# Fitting a nanobody to a YolD-like protein

How do you bind a surface where greasy side chains sit among charges of both signs? This site on a YolD-like family protein from Halanaerobiaceae mixes hydrophobic groups, which favor burial, with polar groups that need partners once water is displaced. No binding has been measured: every structure and outcome here is a computed prediction.

Target sequence: MLKDRGNKKWTGLMLTEHRKALRKIWEHRNDIDKPVLDEQQLERLDILIKEAIRDQFKVKMVYYDQRRLYELEGKVSIKGSSLYLDNKSLDKDNIIDLVLI

Starting nanobody: QVQLQESGGGLVQSGGSLRLSCAASRNNESMILMGWYRQAPGNQRELVASINDGGNLNYVDSVKGRFTISRDIAENTVYLQMNSLNPEDTAVYYCKGLWASGDSVNIYWGKGTQVTVSS

Structure prediction before any mutation:
């Protein structure tokens, strides 16, 4: 089993040409390392999450779970100290990208 | 940044109409969302209507069917057409914008415009 995993900074949505290259990599190795966000990207997510909760905006997000990325859609809420997308509990540290829809 | 300037507030009788405008200054940022918020005395500021950069609209239930938000992209301006006004619509109306500069998101507020609906 290979130990090497790339840590890559998230650079936004993939273009069609990058998607083809990324699909070839996934056919050889399905798992990815968690994308690394810098401080500005984390601040952006914090602002957008707070705005979405405040005004009940619907969001689309990229979420890291079990070594893969998923695209999720729904409303974000907080109950106590826990963050939710609709009824699904989230780990805030696994939110990679988010847009308001 | 972005400077937001509201106009169009005033005094109107119940059943009347007003049109609010919010002009955003020229800038090098990208609009994410603009919206109208209102605050009546003793209450928290609440969302009334919003429009995002994709043209998706959102309204609070109490104004659906009476208020219409729209955008003039060329003039960098967002409008709120308010019809069938009632005294419960009396508030200071604020324009708010979320704008992107690279990876940063900036929040801008206008100074507000008073809307007073008399019975």
């Amino acid at each position: 089993m290979l130990k090497d995993r790339g840590n890559k900074k998230w650079t936004g949505l993939m273009l069609t040409e990058h998607r083809k290259a990324l699909r070839k990599i996934w056919e050889h190795r399905n798992d990815i390392d968690k994308p690394v966000l810098d401080e500005q990207q984390l601040e952006r997510l914090d602002i957008l999450i707070k705005e979405a909760i405040r005004d009940q905006f619907k969001v689309k997000m990229v979420y890291y779970d079990q070594r893969r990325l998923y695209e999720l859609e729904g409303k974000v809420s907080i109950k106590g100290s826990s963050l939710y997308l609709d009824n699904k509990s989230l780990d805030k540290d696994n939110i990679i990208d988010l847009v308001l829809i | 940044q972005v400077q937001l300037q509201e106009s169009g507030g005033g005094l109107v009788q119940s059943g009347g109409s007003l049109r609010l405008s919010c002009a955003a200054s020229r800038n090098n940022e990208s609009m994410i969302l603009m919206g109208w918020y209102r605050q009546a005395p003793g209450n928290q500021r609440e969302l009334v209507a919003s429009i995002n950069d994709g043209g998706n609209l959102n309204y609070v239930d109490s104004v659906k069917g009476r208020f219409t938000i729209s955008r003039d992209i060329a003039e960098n301006t967002v409008y709120l057409q308010m019809n069938s006004l009632n005294p419960e619509d009396t508030a200071v109306y604020y324009c708010k914008g979320l704008w992107a500069s690279g990876d940063s998101v900036n929040i801008y507020w206008g100074k507000g415009t008073q809307v007073t609906v008399s019975s």

Numbering runs sequentially along each chain, without an antibody scheme. Target residues are labelled as such, and all others are the binder's.

Initially, CDR3 lies along the target's helical stretch from Q40 to E51, while CDR1, CDR2 and the framework gather around target D55, F57 and L100. Each variant is built on the reference, the best design so far, and compared with it.

## 1. L33R

Q: Is predicted binding up, down or flat after L33R?

A: Up. In CDR1, leucine rests against target F57 and L100. Arginine's long stem keeps that contact, while its polar tip hydrogen-bonds to the backbone of target I101, a likely source of the gain. N58 also meets target F57. This becomes the reference.

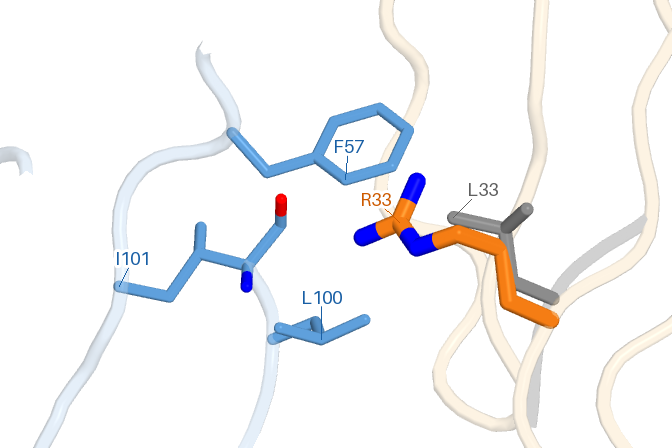
L33R beside target F57, L100 and I101, with the old side chain gray, the new one orange and target residues blue. The close-ups each come from a single predicted structure, whose polar contacts are dashed; only those that persist from model to model count as bonds in the text.

## 2. R33L+N52G

Q: Does R33L+N52G leave predicted binding unchanged?

A: No, it falls sharply, and no reliable pose emerges. In the reference, R33 and CDR2's N52 hydrogen-bond to the backbone of target I101 and L100, respectively. Neither replacement has a side chain that can do so, which may explain the loss.

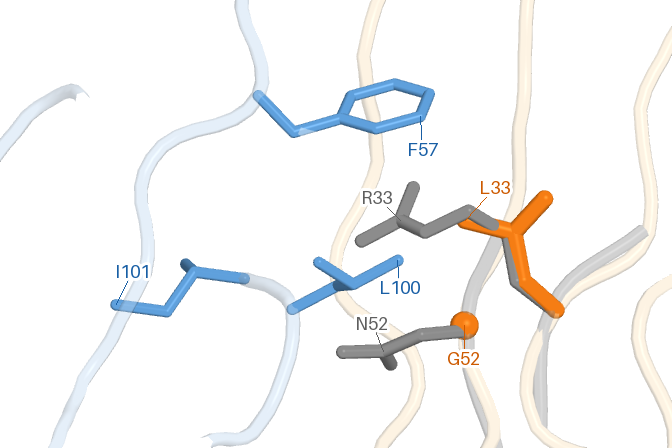
R33L+N52G, laid onto the reference pose, near target F57, L100 and I101.

## 3. D103Y+S104I

Q: Should we expect D103Y+S104I to boost binding?

A: Yes, a boost is predicted. CDR3's D103 lies against target Q40 and Q41, close to the negative target D38. Tyrosine keeps the glutamine contacts and removes the like charge, plausibly easing repulsion. Position 104 only grazes target Q40 either way. Their contributions cannot be separated, and both changes carry forward.

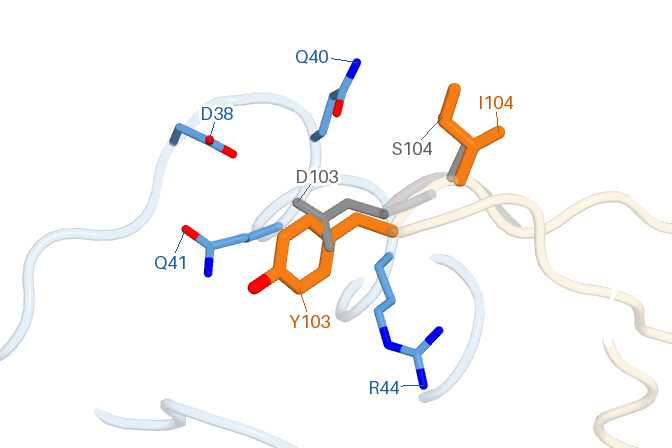
D103Y+S104I with target D38, Q40, Q41 and R44.

## 4. R33F+K96H

Q: Is R33F+K96H a predicted downgrade from the reference?

A: Yes, a large one, with no trustworthy placement. Phenylalanine cannot make R33's backbone hydrogen bond. Histidine, shorter and mostly neutral, is a poor substitute in the salt bridge from CDR3's K96 to target E51. Either loss could be responsible.

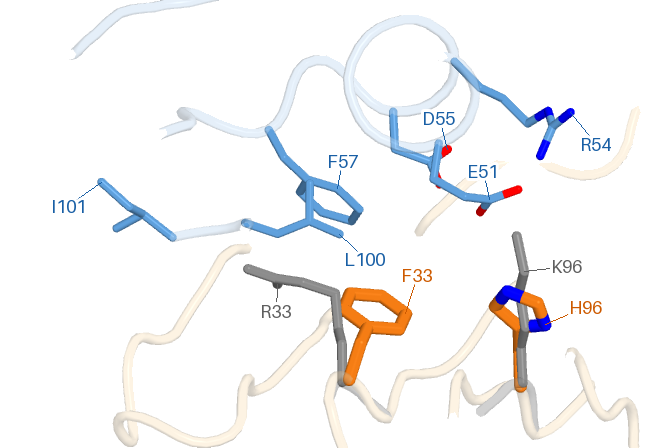
R33F+K96H, laid onto the reference pose, with target E51, R54, D55, F57, L100 and I101.

## 5. R33V+N52W+L98S

Q: Would you expect R33V+N52W+L98S to help the binder engage?

A: No, it should hinder engagement badly, and the modelled pose is uncertain. Valine lacks R33's polar tip, tryptophan may crowd N52's spot by target L100 and I101, and serine shrinks CDR3's L98, which leans on target E51.

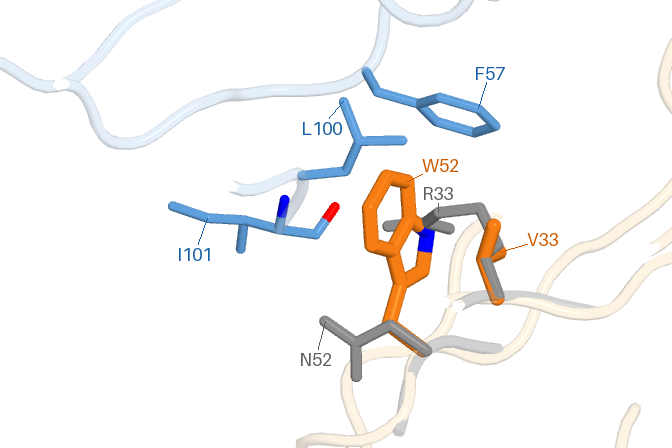
R33V and N52W, laid onto the reference pose, near target F57, L100 and I101.

## 6. G102A

Q: Would G102A hurt the binder's grip?

A: Yes, it is predicted to weaken binding. CDR3's G102 brushes target R44, whereas alanine makes no lasting contact. So faint a contact explains little; perhaps the loop needs a backbone shape that glycine adopts more easily.

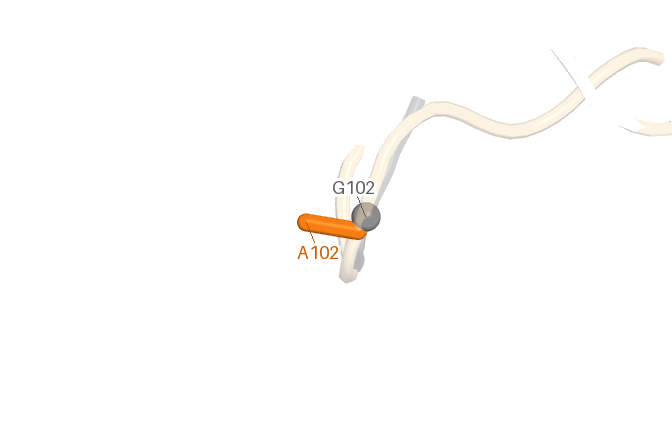
G102A, with no target residue close enough to draw.

## 7. N58L+Y103T

Q: After N58L+Y103T, does modelled binding rise, fall or hold?

A: It falls, and the binder docks differently. Position 58 in CDR2 leaves target F57 for target R44. Position 103 leaves target Q40 and Q41 for a backbone-to-backbone hydrogen bond with target E71. These contacts reflect a rearranged complex, so they say little about either change alone.

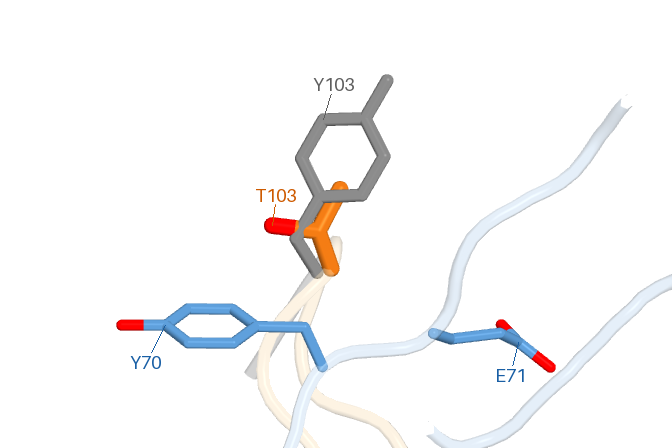
Y103T near target Y70 and E71, with the old binder laid onto the new pose.

## 8. I104Y+V105Y

Q: Is computed binding the same with I104Y+V105Y?

A: No, it drops steeply, leaving no dependable pose. I104 skims target Q40, while V105 nestles against target R44 and I47. Adjacent tyrosines may be too bulky for this stretch of CDR3 to settle against the helix.

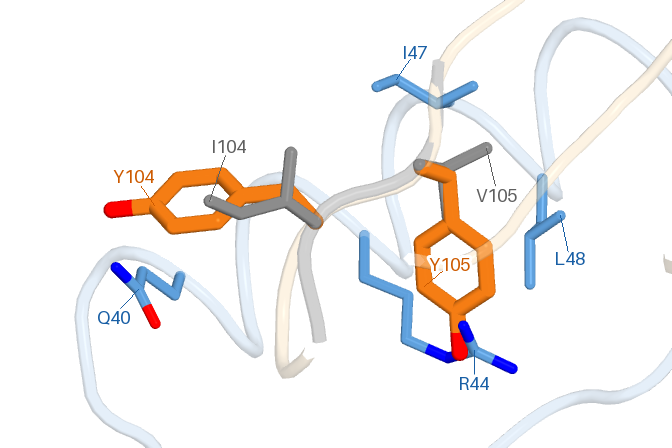
I104Y+V105Y, laid onto the reference pose, with target Q40, R44, I47 and L48.

## 9. S30R+R33L+Y103S

Q: Is a boost likely from S30R+R33L+Y103S?

A: No, expect a major decline; the complex cannot be placed with confidence. S30 in CDR1 has no stable contact to lose. The likelier costs are R33's backbone hydrogen bond and Y103's broad surface against target Q40 and Q41.

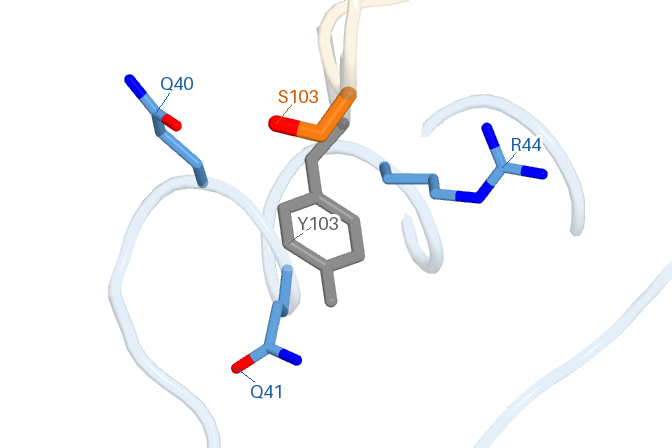
Y103S, laid onto the reference pose, beside target Q40, Q41 and R44.

## 10. I32L+R33K

Q: Should I32L+R33K be considered a downgrade?

A: Yes, a severe one in the prediction. CDR1's position 32 stays peripheral, now brushing target L48 as well as R44. Lysine retains the positive charge and the contacts with target F57 and L100, but loses the bond to target I101. Arginine's reach and geometry may matter more than charge, though I32L could share the blame.

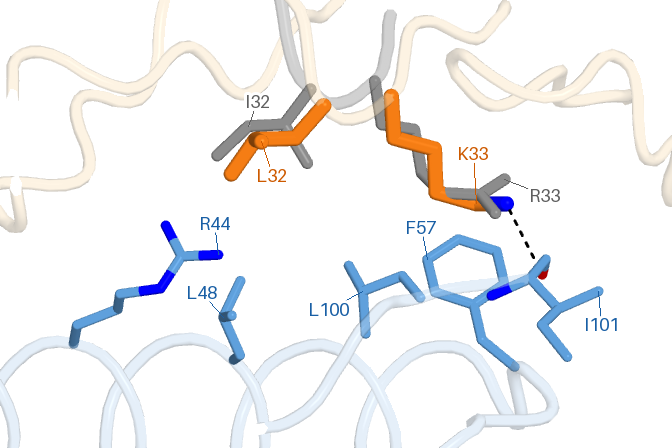
I32L+R33K with target R44, L48, F57, L100 and I101.

## 11. N56D

Q: Should N56D help the binder engage the target?

A: No, predicted engagement seems unaffected. Asparagine and aspartate are similar in shape, and both touch target I101 from CDR2, so the added charge apparently matters little. The reference keeps N56.

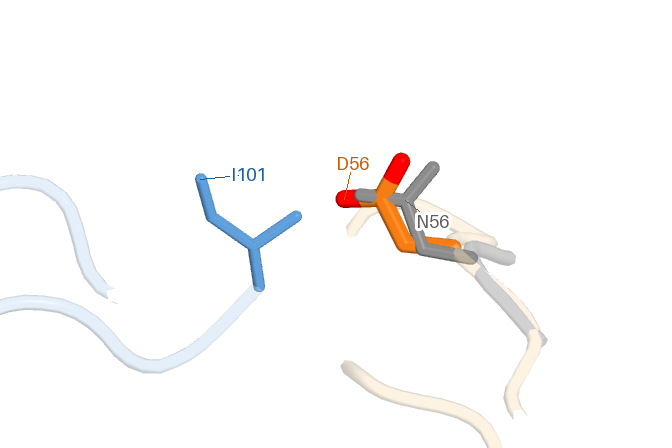
N56D next to target I101.

## 12. R33L+W99Y

Q: Would R33L+W99Y loosen the binder's hold?

A: Yes, modelled binding weakens. Leucine still meets target F57 and L100, but the bond to target I101 disappears, as does N58's contact with target F57. Neither aromatic at CDR3's position 99 steadily touches the target, so this looks like the first variant's gain in reverse.

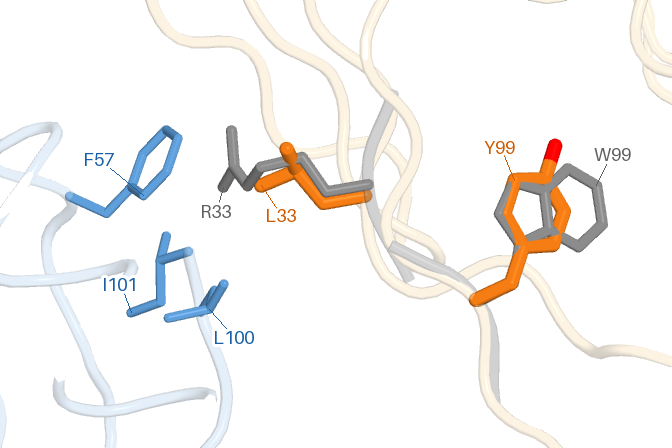
R33L+W99Y with target F57, L100 and I101.

## 13. L98N+Y103F

Q: Up, down or flat: predicted binding after L98N+Y103F?

A: Far down, without a credible pose. Asparagine puts a polar amide where L98 rests against target E51. Phenylalanine keeps the ring beside target Q40 and Q41 but drops the hydroxyl, which suits such polar neighbors. Which matters more is unresolved.

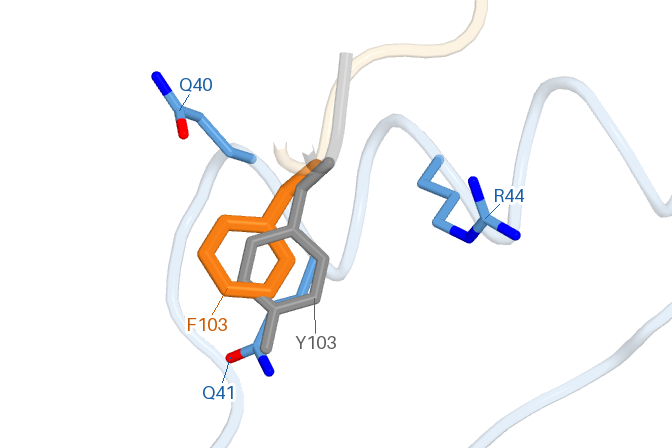
Y103F, laid onto the reference pose, near target Q40, Q41 and R44.

## 14. K96Y

Q: Does K96Y leave expected binding where it is?

A: No, it plunges, and no convincing complex forms in the model. Tyrosine removes a like charge near target R54, but also forfeits the salt bridge to target E51. Together with the histidine variant, this suggests the bridge outweighs the repulsion, although ring bulk may also hurt.

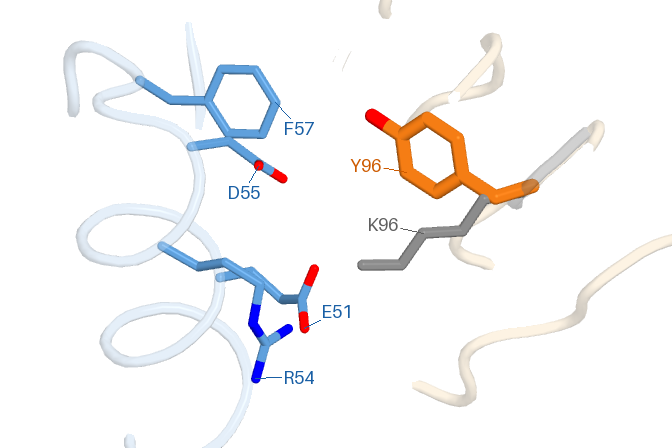
K96Y, laid onto the reference pose, with target E51, R54, D55 and F57.

## 15. G54E+A100S

Q: Can we expect a boost from G54E+A100S?

A: Yes, predicted binding improves, though the contacts do not show why. CDR2's position 54 has no steady partner before or after, and CDR3's position 100 still only grazes target R44. Both changes join the reference.

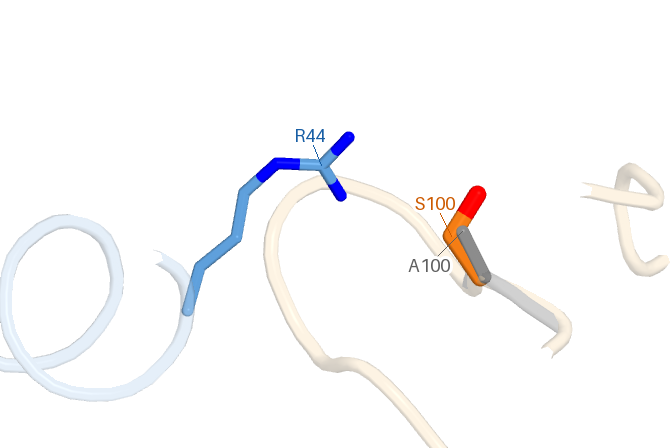
A100S beside target R44.

## 16. R33L+Y103G

Q: Does R33L+Y103G count as a downgrade?

A: Yes, a large predicted one, with no settled pose. In this reference, Y103 also hydrogen-bonds to target Q41. Glycine removes that side chain entirely while leucine gives up the bond to target I101, probably loosening both ends of the interface.

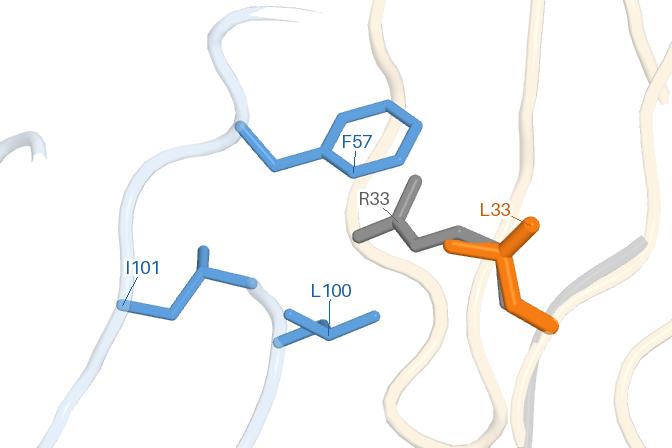
R33L, laid onto the reference pose, with target F57, L100 and I101.

## 17. I32E+S101K+V105L

Q: Would you expect I32E+S101K+V105L to aid engagement?

A: Yes, it should help. Glutamate turns position 32's glancing contact with target R44 into a salt bridge. L105 keeps target R44 and I47 and reaches target L48, while CDR3's position 101 still lacks a steady partner. I107 gains contact with target I47, and L98 leaves target E51. Charge pairing and fuller packing may both contribute, and all three changes are kept.

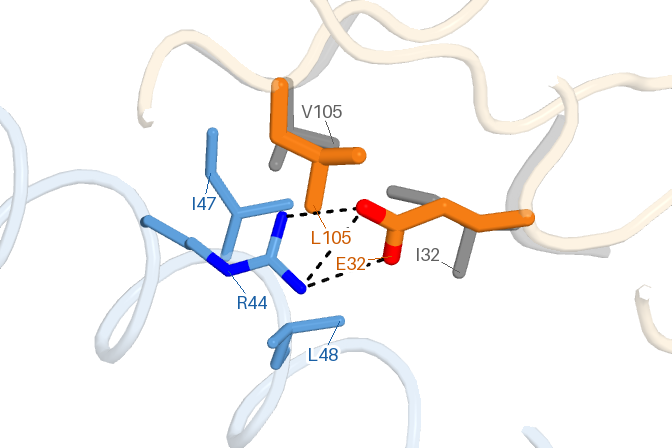
I32E and V105L with target R44, I47 and L48.

## 18. R33W+S100D+Y103S

Q: Would R33W+S100D+Y103S hurt the grip?

A: Yes, predicted binding weakens greatly, despite new salt bridges from D100 to target R44 and E54 to target K60. Tryptophan meets target F57 and L100 but misses the backbone bond, and S103 loses target Q41 and only skims target Q40. L47 leaves target D55, while S50 and N58 leave target F57. The new charge pairs apparently cannot compensate.

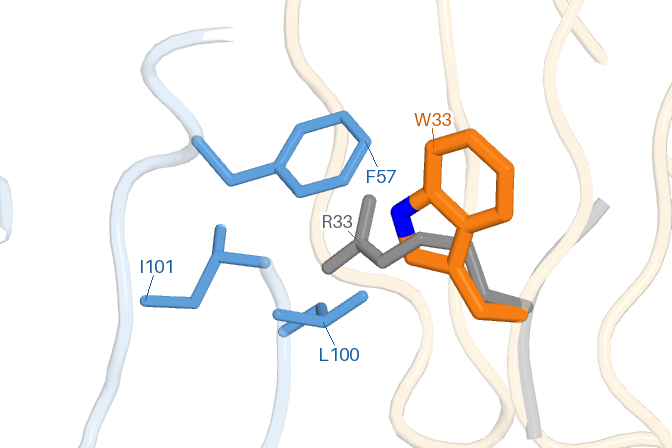
R33W near target F57, L100 and I101, with the old binder laid onto the new pose.

## What this target wants

The best design is variant 17, carrying I32E+L33R+G54E+A100S+S101K+D103Y+S104I+V105L. Its predicted binding is far better than the start's, and its interface is modelled with confidence.

Final sequence: QVQLQESGGGLVQSGGSLRLSCAASRNNESMERMGWYRQAPGNQRELVASINDEGNLNYVDSVKGRFTISRDIAENTVYLQMNSLNPEDTAVYYCKGLWSKGYILNIYWGKGTQVTVSS

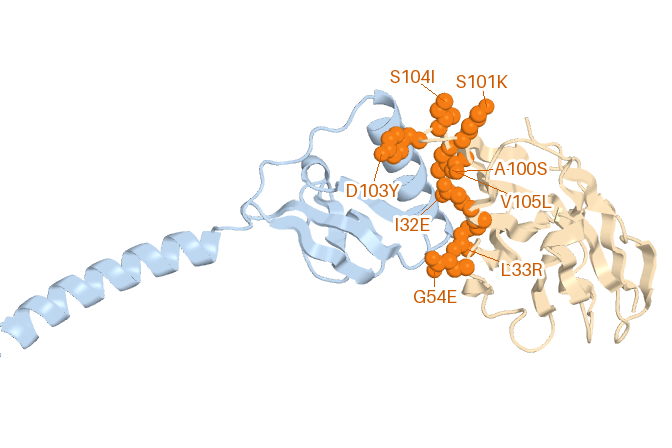
The final complex, with the target pale blue, the binder pale orange and side chains that differ from the start as orange spheres.

The predictions favor arginine at 33, covering target F57 and L100 while bonding to the backbone of target I101. Small amides at 52 and 58 add backbone hydrogen bonds nearby, and framework Y37 and L47 rest against target D55.

Along the helix, they favor lysine at 96 for target E51 and glycine at 102. With less certainty, since these arrive alongside other changes, they favor glutamate at 32 for target R44, tyrosine at 103 for target Q40 and Q41, and leucine at 105 for target I47 and L48.

They argue against replacing R33, even with lysine, and against rings at 96, paired tyrosines at 104 and 105, small or acidic residues at 103, and trading established contacts for extra salt bridges.